# Fitting a nanobody to an acidic face of a cupin

Carboxylates are awkward to cover. They are well hydrated, and burying one is costly unless a positive charge or hydrogen bond donor replaces the lost water. The site considered here, on a mannose-6-phosphate isomerase-like protein (cupin superfamily) from Kribbella, has several, scattered among small residues and nonpolar patches. A binder must accommodate both kinds of surface.

All structures and effects described here are computed, not measured.

Target: MTNEPIDLRAVLKTFDELWSPRIAARINDYDVRVTHVAGSYIWHVHETTDEFFLVLEGELSIALRDPDERVVSLTPGTVFVVPRGVYHRPFSDAGADIVVIDPAGTPTTGDTHDTLPDHIRTSTGIPLD

Starting nanobody (VHH): QVQLQESGGGLVQPGGSLRLSCIASGRTSNIYMMGWFRQVPGKERTFVSGIRASDDRKYYVNSVKGRFTISRDRAKNTVYLQMNSLKPEDTAVYYCAASLRGRTGAYWGQGTQVTVSS

Folding the sequences together gives this model.
């Protein structure tokens, strides 16, 4: 990758897939991933890593078991970090464009997850060209 | 407040087509996204298709890509879902949804039944 600024909104315009993050940049051993989301993802957990969420456009909700079920809602410019070991399920009734930061190689479905429905596939992020 | 009214559901044979409509009324100027969800009895609503108001970017769940087309008429505040090559597994109540910038949660219509059977 060249060392130039990366326009995250421009990256988001290059693909239409939902829940299919692209790796827009890397910092240390972490991916800065961007994705379109709508509807519900699955309950999952990352046992040893925190997971960073930021909304660029739209609205993201994150259901948490922390330890009781609760929901946090993110609007553009808001950040939420899901602590390691906390089960969570991101969802967006309205759709959103979001940034997710995880260690490189982190699967989108976590270390432990519900049975995958047919429309959800594990990804470790798709590099830019 | 935003109100949504769906129409166009019905009974159709496998391979057939239906066109759903959703008319939005009320304070519609801040709608960020409109779309369609569907629900089979005993299961949660699942996303089907959506259209973003700012640029008409269209989203589809993989199971309907190539068969369903979402579109809208800005002048009528109406979103359409053209459903072609319908399969029995498309049988569900279809709900229109809209979300507004700066507001949590979506507005929902009351639903329209789509039944695909021989």
């Amino acid at each position: 990758m060249t060392n130039e600024p990366i326009d995250l909104r421009a990256v988001l315009k290059t693909f239409d897939e939902l829940w299919s993050p692209r790796i827009a940049a890397r910092i240390n051993d972490y991916d800065v991933r961007v994705t379109h989301v709508a509807g519900s993802y699955i309950w999952h957990v990352h046992e040893t890593t925190d997971e960073f969420f930021l909304v660029l456009e739209g609205e993201l909700s994150i259901a948490l078991r922390d330890p009781d079920e609760r929901v946090v809602s993110l609007t553009p410019g808001t950040v939420f970090v899901v602590p390691r070991g906390v089960y969570h399920r991101p969802f967006s009734d309205a759709g959103a464009d979001i940034v997710v930061i995880d260690p490189a190689g982190t699967p989108t479905t976590g270390d432990t997850h519900d049975t995958l429905p047919d429309h959800i596939r594990t990804s470790t992020g798709i590099p830019l060209d | 407040q935003v109100q949504l009214q769906e129409s166009g559901g019905g009974l159709v044979q496998p391979g057939g087509s239906l066109r759903l409509s959703c008319i939005a009324s009320g304070r519609t100027s801040n709608i960020y996204m409109m779309g369609w969800f569907r629900q089979v009895p005993g299961k949660e609503r699942t996303f089907v298709s959506g259209i973003r108001a700012s640029d008409d970017r269209k989203y589809y769940v993989n199971s309907v890509k190539g068969r369903f087309t979402i579109s809208r008429d800005r002048a009528k505040n109406t979103v359409y879902l053209q459903m072609n090559s319908l399969k029995p597994e498309d049988t569900a109540v279809y709900y229109c949804a809209a979300s507004l910038r700066g507001r949590t949660g979506a507005y929902w219509g009351q639903g329209t039944q789509v039944t695909v059977s021989s």

Residues are numbered sequentially along each chain, not by an antibody scheme. Every replacement is in the binder, and each trial is made from, and compared with, the best design so far.

## The CDR loops along the acidic strands

Trial 1 makes two CDR3 replacements, T104F and A106T. T104 rests against the target's E59, and A106 grazes its D93. Predicted binding is weaker. The variant has no reliable pose, so its contacts cannot explain the loss, and both replacements are dropped.

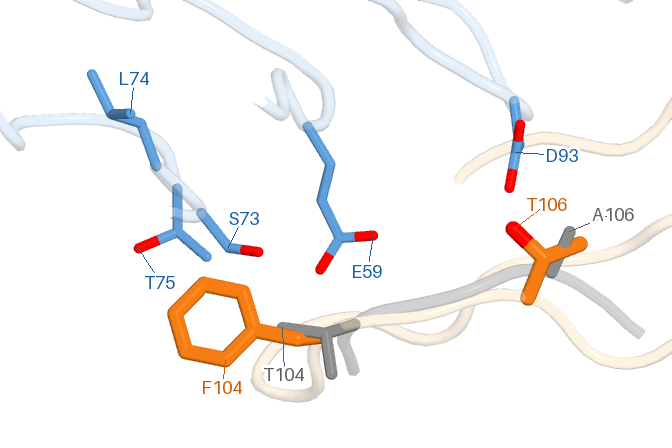
T104F and A106T near target E59, S73 and D93, with old side chains gray, new ones orange and target residues blue. Dashes in these pictures mark polar contacts in a single prediction; the text goes by what most predictions agree on, which may be fewer bonds.

Trial 2 combines M33R in CDR1 with A106T. M33 lies on the target's A94 and G95, while A106 sits at the edge of target D93. The pair is predicted to destabilize the complex, and the binder's placement is uncertain. Both trials so far include A106T, so a branched side chain may fit poorly there, though neither isolates it.

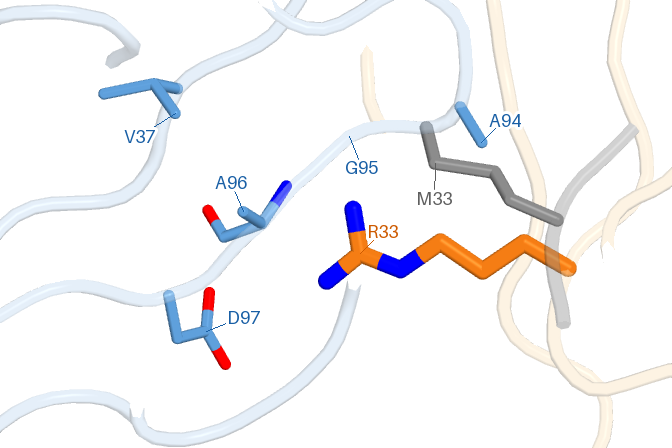
M33R beside target A94, G95, A96 and D97.

Trial 3 introduces R52Y in CDR2 and T104R in CDR3. R52 forms a salt bridge with target D97, and T104 touches target E59. Predicted binding weakens, with no dependable pose. Tyrosine cannot supply the charge that paired with D97, a plausible cost, although T104R may contribute. The starting design is retained.

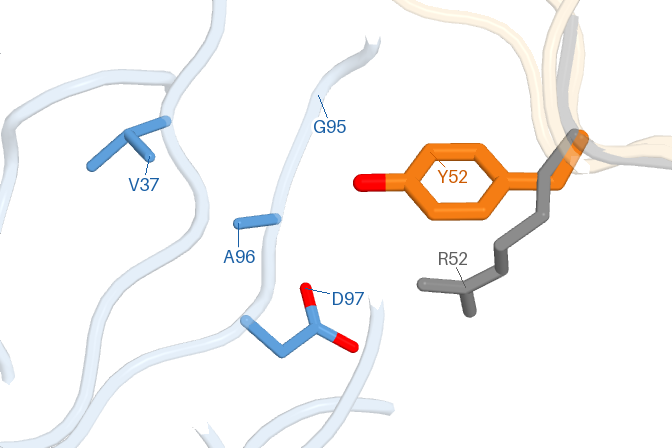
R52Y, laid onto the earlier design's pose, near target V37, G95 and D97.

Trial 4 changes adjacent CDR1 residues with Y32Q and M33R. Y32 leans on the target's E57 and G58, and M33 covers its A94 and G95. Predicted binding is much stronger, and this becomes the best design so far.

Q32 hydrogen bonds to the backbone of target G58. R33 lies along target A94, G95 and A96 and forms salt bridges with both E57 and D97. Arginine plausibly suits this spot because its long stem covers small residues, as methionine did, while its charged tip reaches two carboxylates. Yet M33R lost ground alongside A106T, so context matters and the credit here belongs to the pair.

Other contacts shift too. Binder R52, T104 and A106 now touch target E57, S73 and D93, respectively. Binder Y59 loses its hydrogen bond to target H36, while binder V61 and S99 lose contact with target H119 and A94.

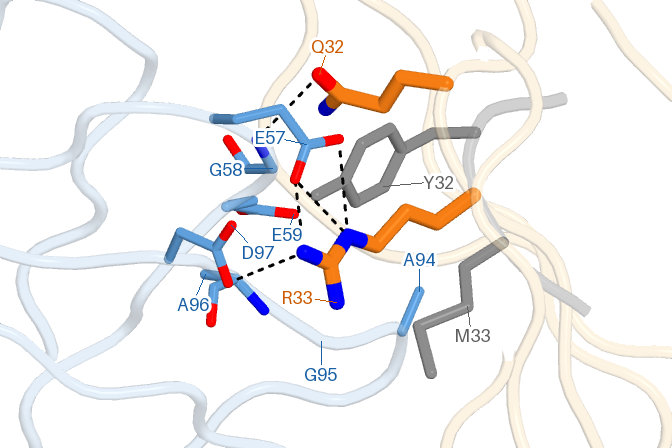
Y32Q and M33R among target E57, G58, A94 and D97.

## CDR1 and the contacts on either side

Trial 5 tests R33V with Y59N in CDR2. R33 bridges the target's E57 and D97, and Y59 rests on its L18 and H36. The combination is predicted to diminish binding sharply. No trustworthy pose emerges, but valine has neither arginine's reach nor its charge, and asparagine gives up an aromatic face. Either loss could matter.

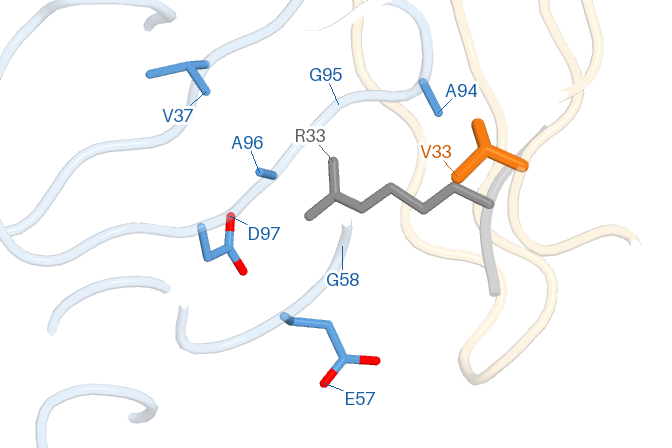
R33V near target E57, A94 and D97.

Trial 6 alters the same two contacts, the double salt bridge and the ring against target L18 and H36, with R33Y and Y59L. Predicted binding is far weaker, and the pose is unresolved. These side chains are larger than the previous pair, which suggests that bulk alone cannot stand in for the original chemistry.

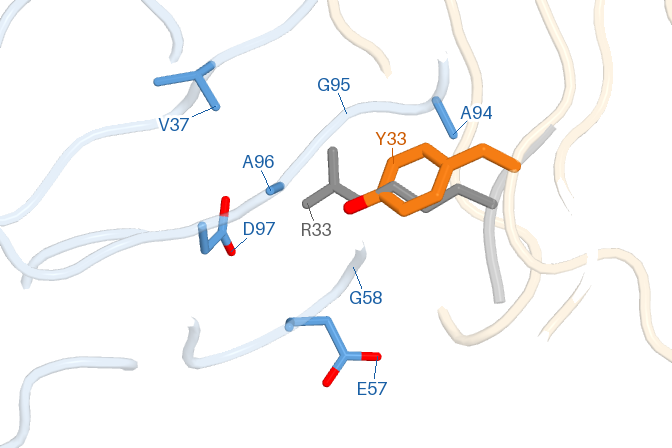
R33Y near target E57, G95 and D97.

Trial 7 pairs Q32T with G105Y in CDR3. Q32 hydrogen bonds to the backbone of target G58, and the backbone of G105 does so to target E59. The replacements are predicted to destabilize the complex greatly, and no convincing arrangement is found. Threonine may be too short to reach G58, or the loop may need glycine's compactness and flexibility to approach E59.

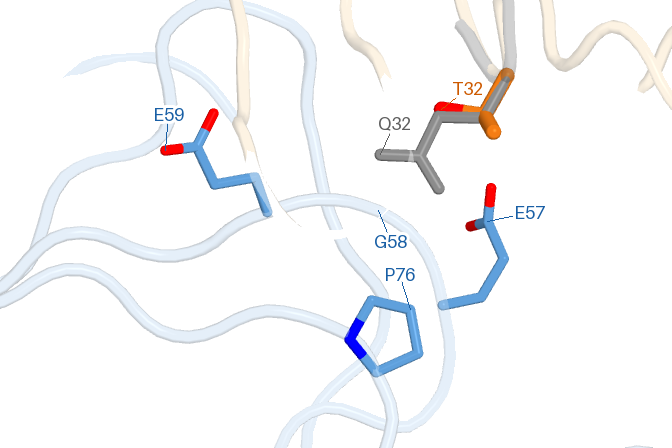
Q32T, laid onto the earlier design's pose, beside target E57, G58 and E59.

Trial 8 brings together R33I and G105K, changing the partner of target E57 and D97 and the glycine bonded to target E59. Predicted binding falls steeply. With the pose uncertain, the cause is open, but a lysine in CDR3 does not rescue this variant. Positive charge probably has to be precisely placed, even on an acidic surface.

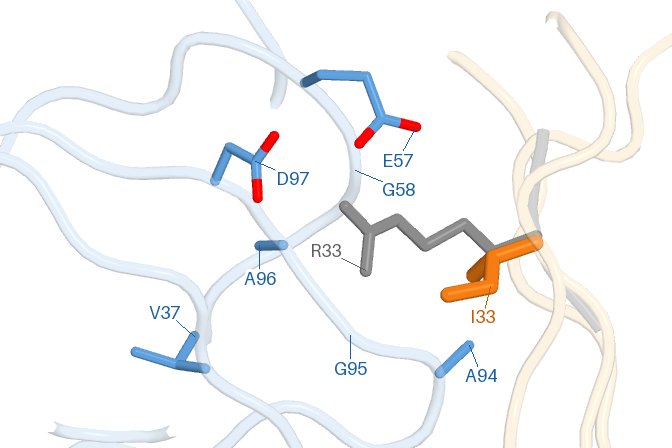
R33I, laid onto the earlier design's pose, near target E57, A96 and D97.

Trial 9 makes R33T and A98S. R33 holds its two salt bridges, whereas A98, at the base of CDR3, only brushes target A94. Predicted binding is again much weaker, without a credible pose. A98S is a small change at a marginal contact, so losing the arginine is the likelier cause, though an effect on loop shape is possible.

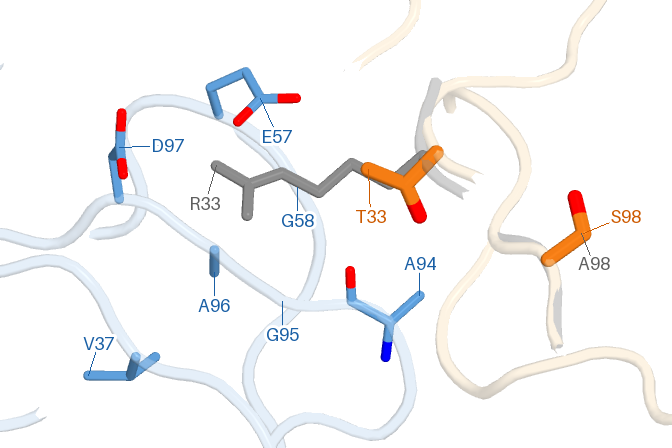
R33T and A98S, laid onto the earlier design's pose, near target E57, A94 and D97.

Trial 10 applies R33N and Y59F to the arginine between target E57 and D97 and the tyrosine on target L18 and H36. Together they are predicted to diminish binding severely, and the binder cannot be placed with confidence. Phenylalanine preserves the ring, so suspicion falls mainly on the short, neutral asparagine. The design from trial 4 remains the best so far.

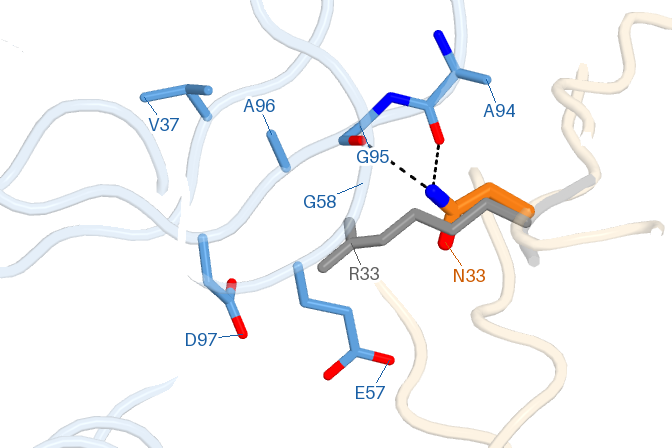
R33N near target E57, G95 and D97.

Trial 11 combines Q32E with R103I in CDR3. Q32 contacts target G58, and R103 has only glancing contact with target E59 and T75. Predicted binding is weaker, so neither is kept. E32 puts a negative charge close to target E57, and repulsion is a likely contributor. I103 just skims target E59, while binder F37, R52 and T104 lose contact with target G39, E57 and S73, respectively.

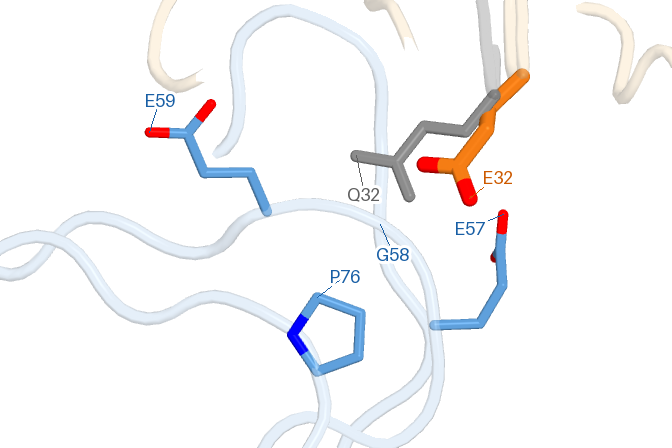
Q32E beside target E57, G58 and E59.

## The CDR2 patch and the CDR3 rim

Trial 12 introduces Y59F and R103E. Y59 sits on the target's L18 and H36, and R103 is at the fringe of its E59 and T75. The pair is predicted to boost binding greatly, and both are carried forward.

F59 keeps the same neighbors, E103 remains peripheral, and the binder's framework residue E44 gains a salt bridge with target R89. The tyrosine's hydrogen bond to H36 was already gone, so removing its hydroxyl may spare the cost of burying an unpaired polar group. The contacts do not explain so large a gain, however, and neither replacement can be credited alone.

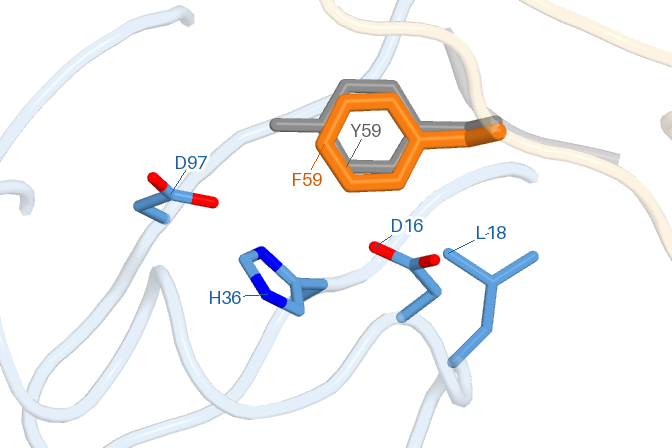
Y59F beside target D16, L18 and H36.

Trial 13 makes T104F by itself, at a position now resting on target S73. It is predicted to destabilize the complex, and threonine stays. F104 still touches S73 but finds no additional partner. This polar rim probably offers a large ring little reward, consistent with the loss in trial 1.

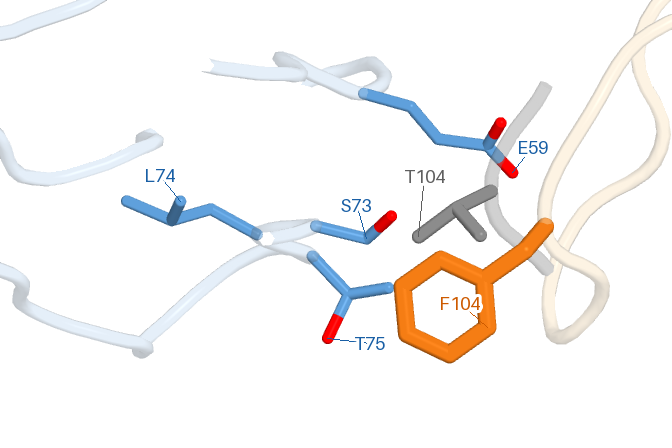
T104F near target E59, S73 and T75.

Trial 14 tests R57M in CDR2. The binder's R57 hydrogen bonds to the backbone of target L12 and F15, lies against K13 and forms a salt bridge with D16. Predicted binding is stronger, making this the best design so far. M57 gives up those polar bonds and settles against target D16 and H36. The arginine's bonds may have barely repaid the cost of shedding water, especially near the positive K13, whereas methionine offers flexible nonpolar contact.

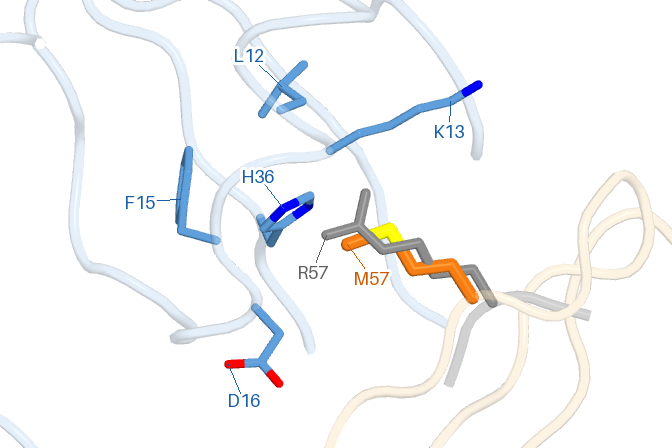
R57M among target L12, K13, F15, D16 and H36.

## The groove between target E57 and D97

Trial 15 makes the single replacement R33Q. R33 runs along target A94, G95 and A96 and pairs with both E57 and D97. Predicted binding is much weaker, so arginine is kept.

Q33 still touches A94 and G95 and hydrogen bonds to the A94 backbone, but both salt bridges disappear. Binder S54 gains a hydrogen bond to target E57, and binder A106 loses contact with target D93. This trial isolates position 33 and suggests that neutral hydrogen bonds cannot replace its charge and reach, in keeping with the earlier losses when R33 was removed.

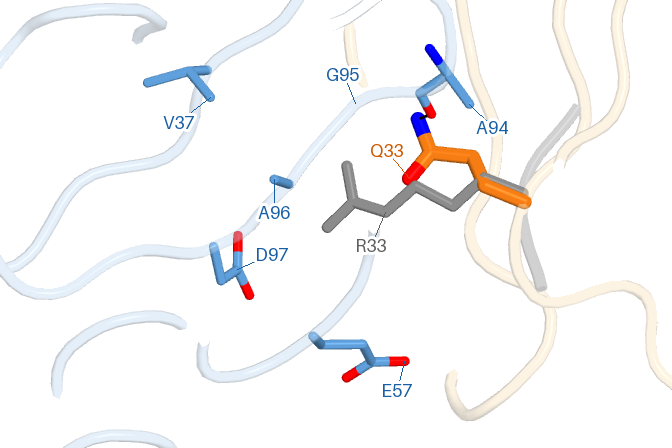
R33Q near target E57, A94, G95 and D97.

## The assembled interface

The best design overall comes from trial 14 and carries Y32Q, M33R, R57M, Y59F and R103E. Its predicted binding is far stronger than that of the starting nanobody, and its modelled interface is confident.

Final nanobody: QVQLQESGGGLVQPGGSLRLSCIASGRTSNIQRMGWFRQVPGKERTFVSGIRASDDMKFYVNSVKGRFTISRDRAKNTVYLQMNSLKPEDTAVYYCAASLRGETGAYWGQGTQVTVSS

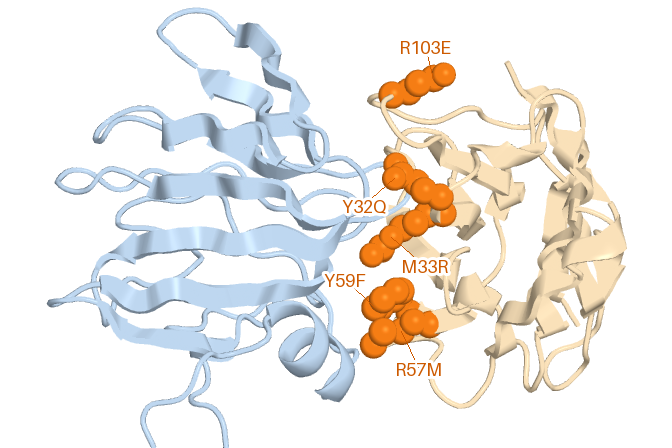
The whole final complex, with the target pale blue, the binder pale orange and the side chains that differ from the start as orange spheres.

The predictions favor positive charge aimed at the target's E57 and D97. Binder R33 and R52 each pair with both, and the evidence is firmest for R33. Next door, they favor a neutral glutamine at binder position 32, against target G58.

Around target L18 and H36, the preferred side chains are nonpolar: binder M57, F59 and framework F47. Framework F37 and W108 join A106 against target D93, and binder K65 pairs with target D16. In CDR3, the favored design keeps the small T104, G105 and A106, with the G105 backbone bonded to target E59. It also carries E103, whose own contribution is unresolved.

The predictions argue against a neutral residue at binder position 33 and a bulky ring at 104. More tentatively, since these changes came in pairs, they disfavor an acid at 32, loss of R52, and larger side chains at 105 or 106. Above all, they favor arginine where it reaches two carboxylates at once, and nonpolar contact on the neighboring patch.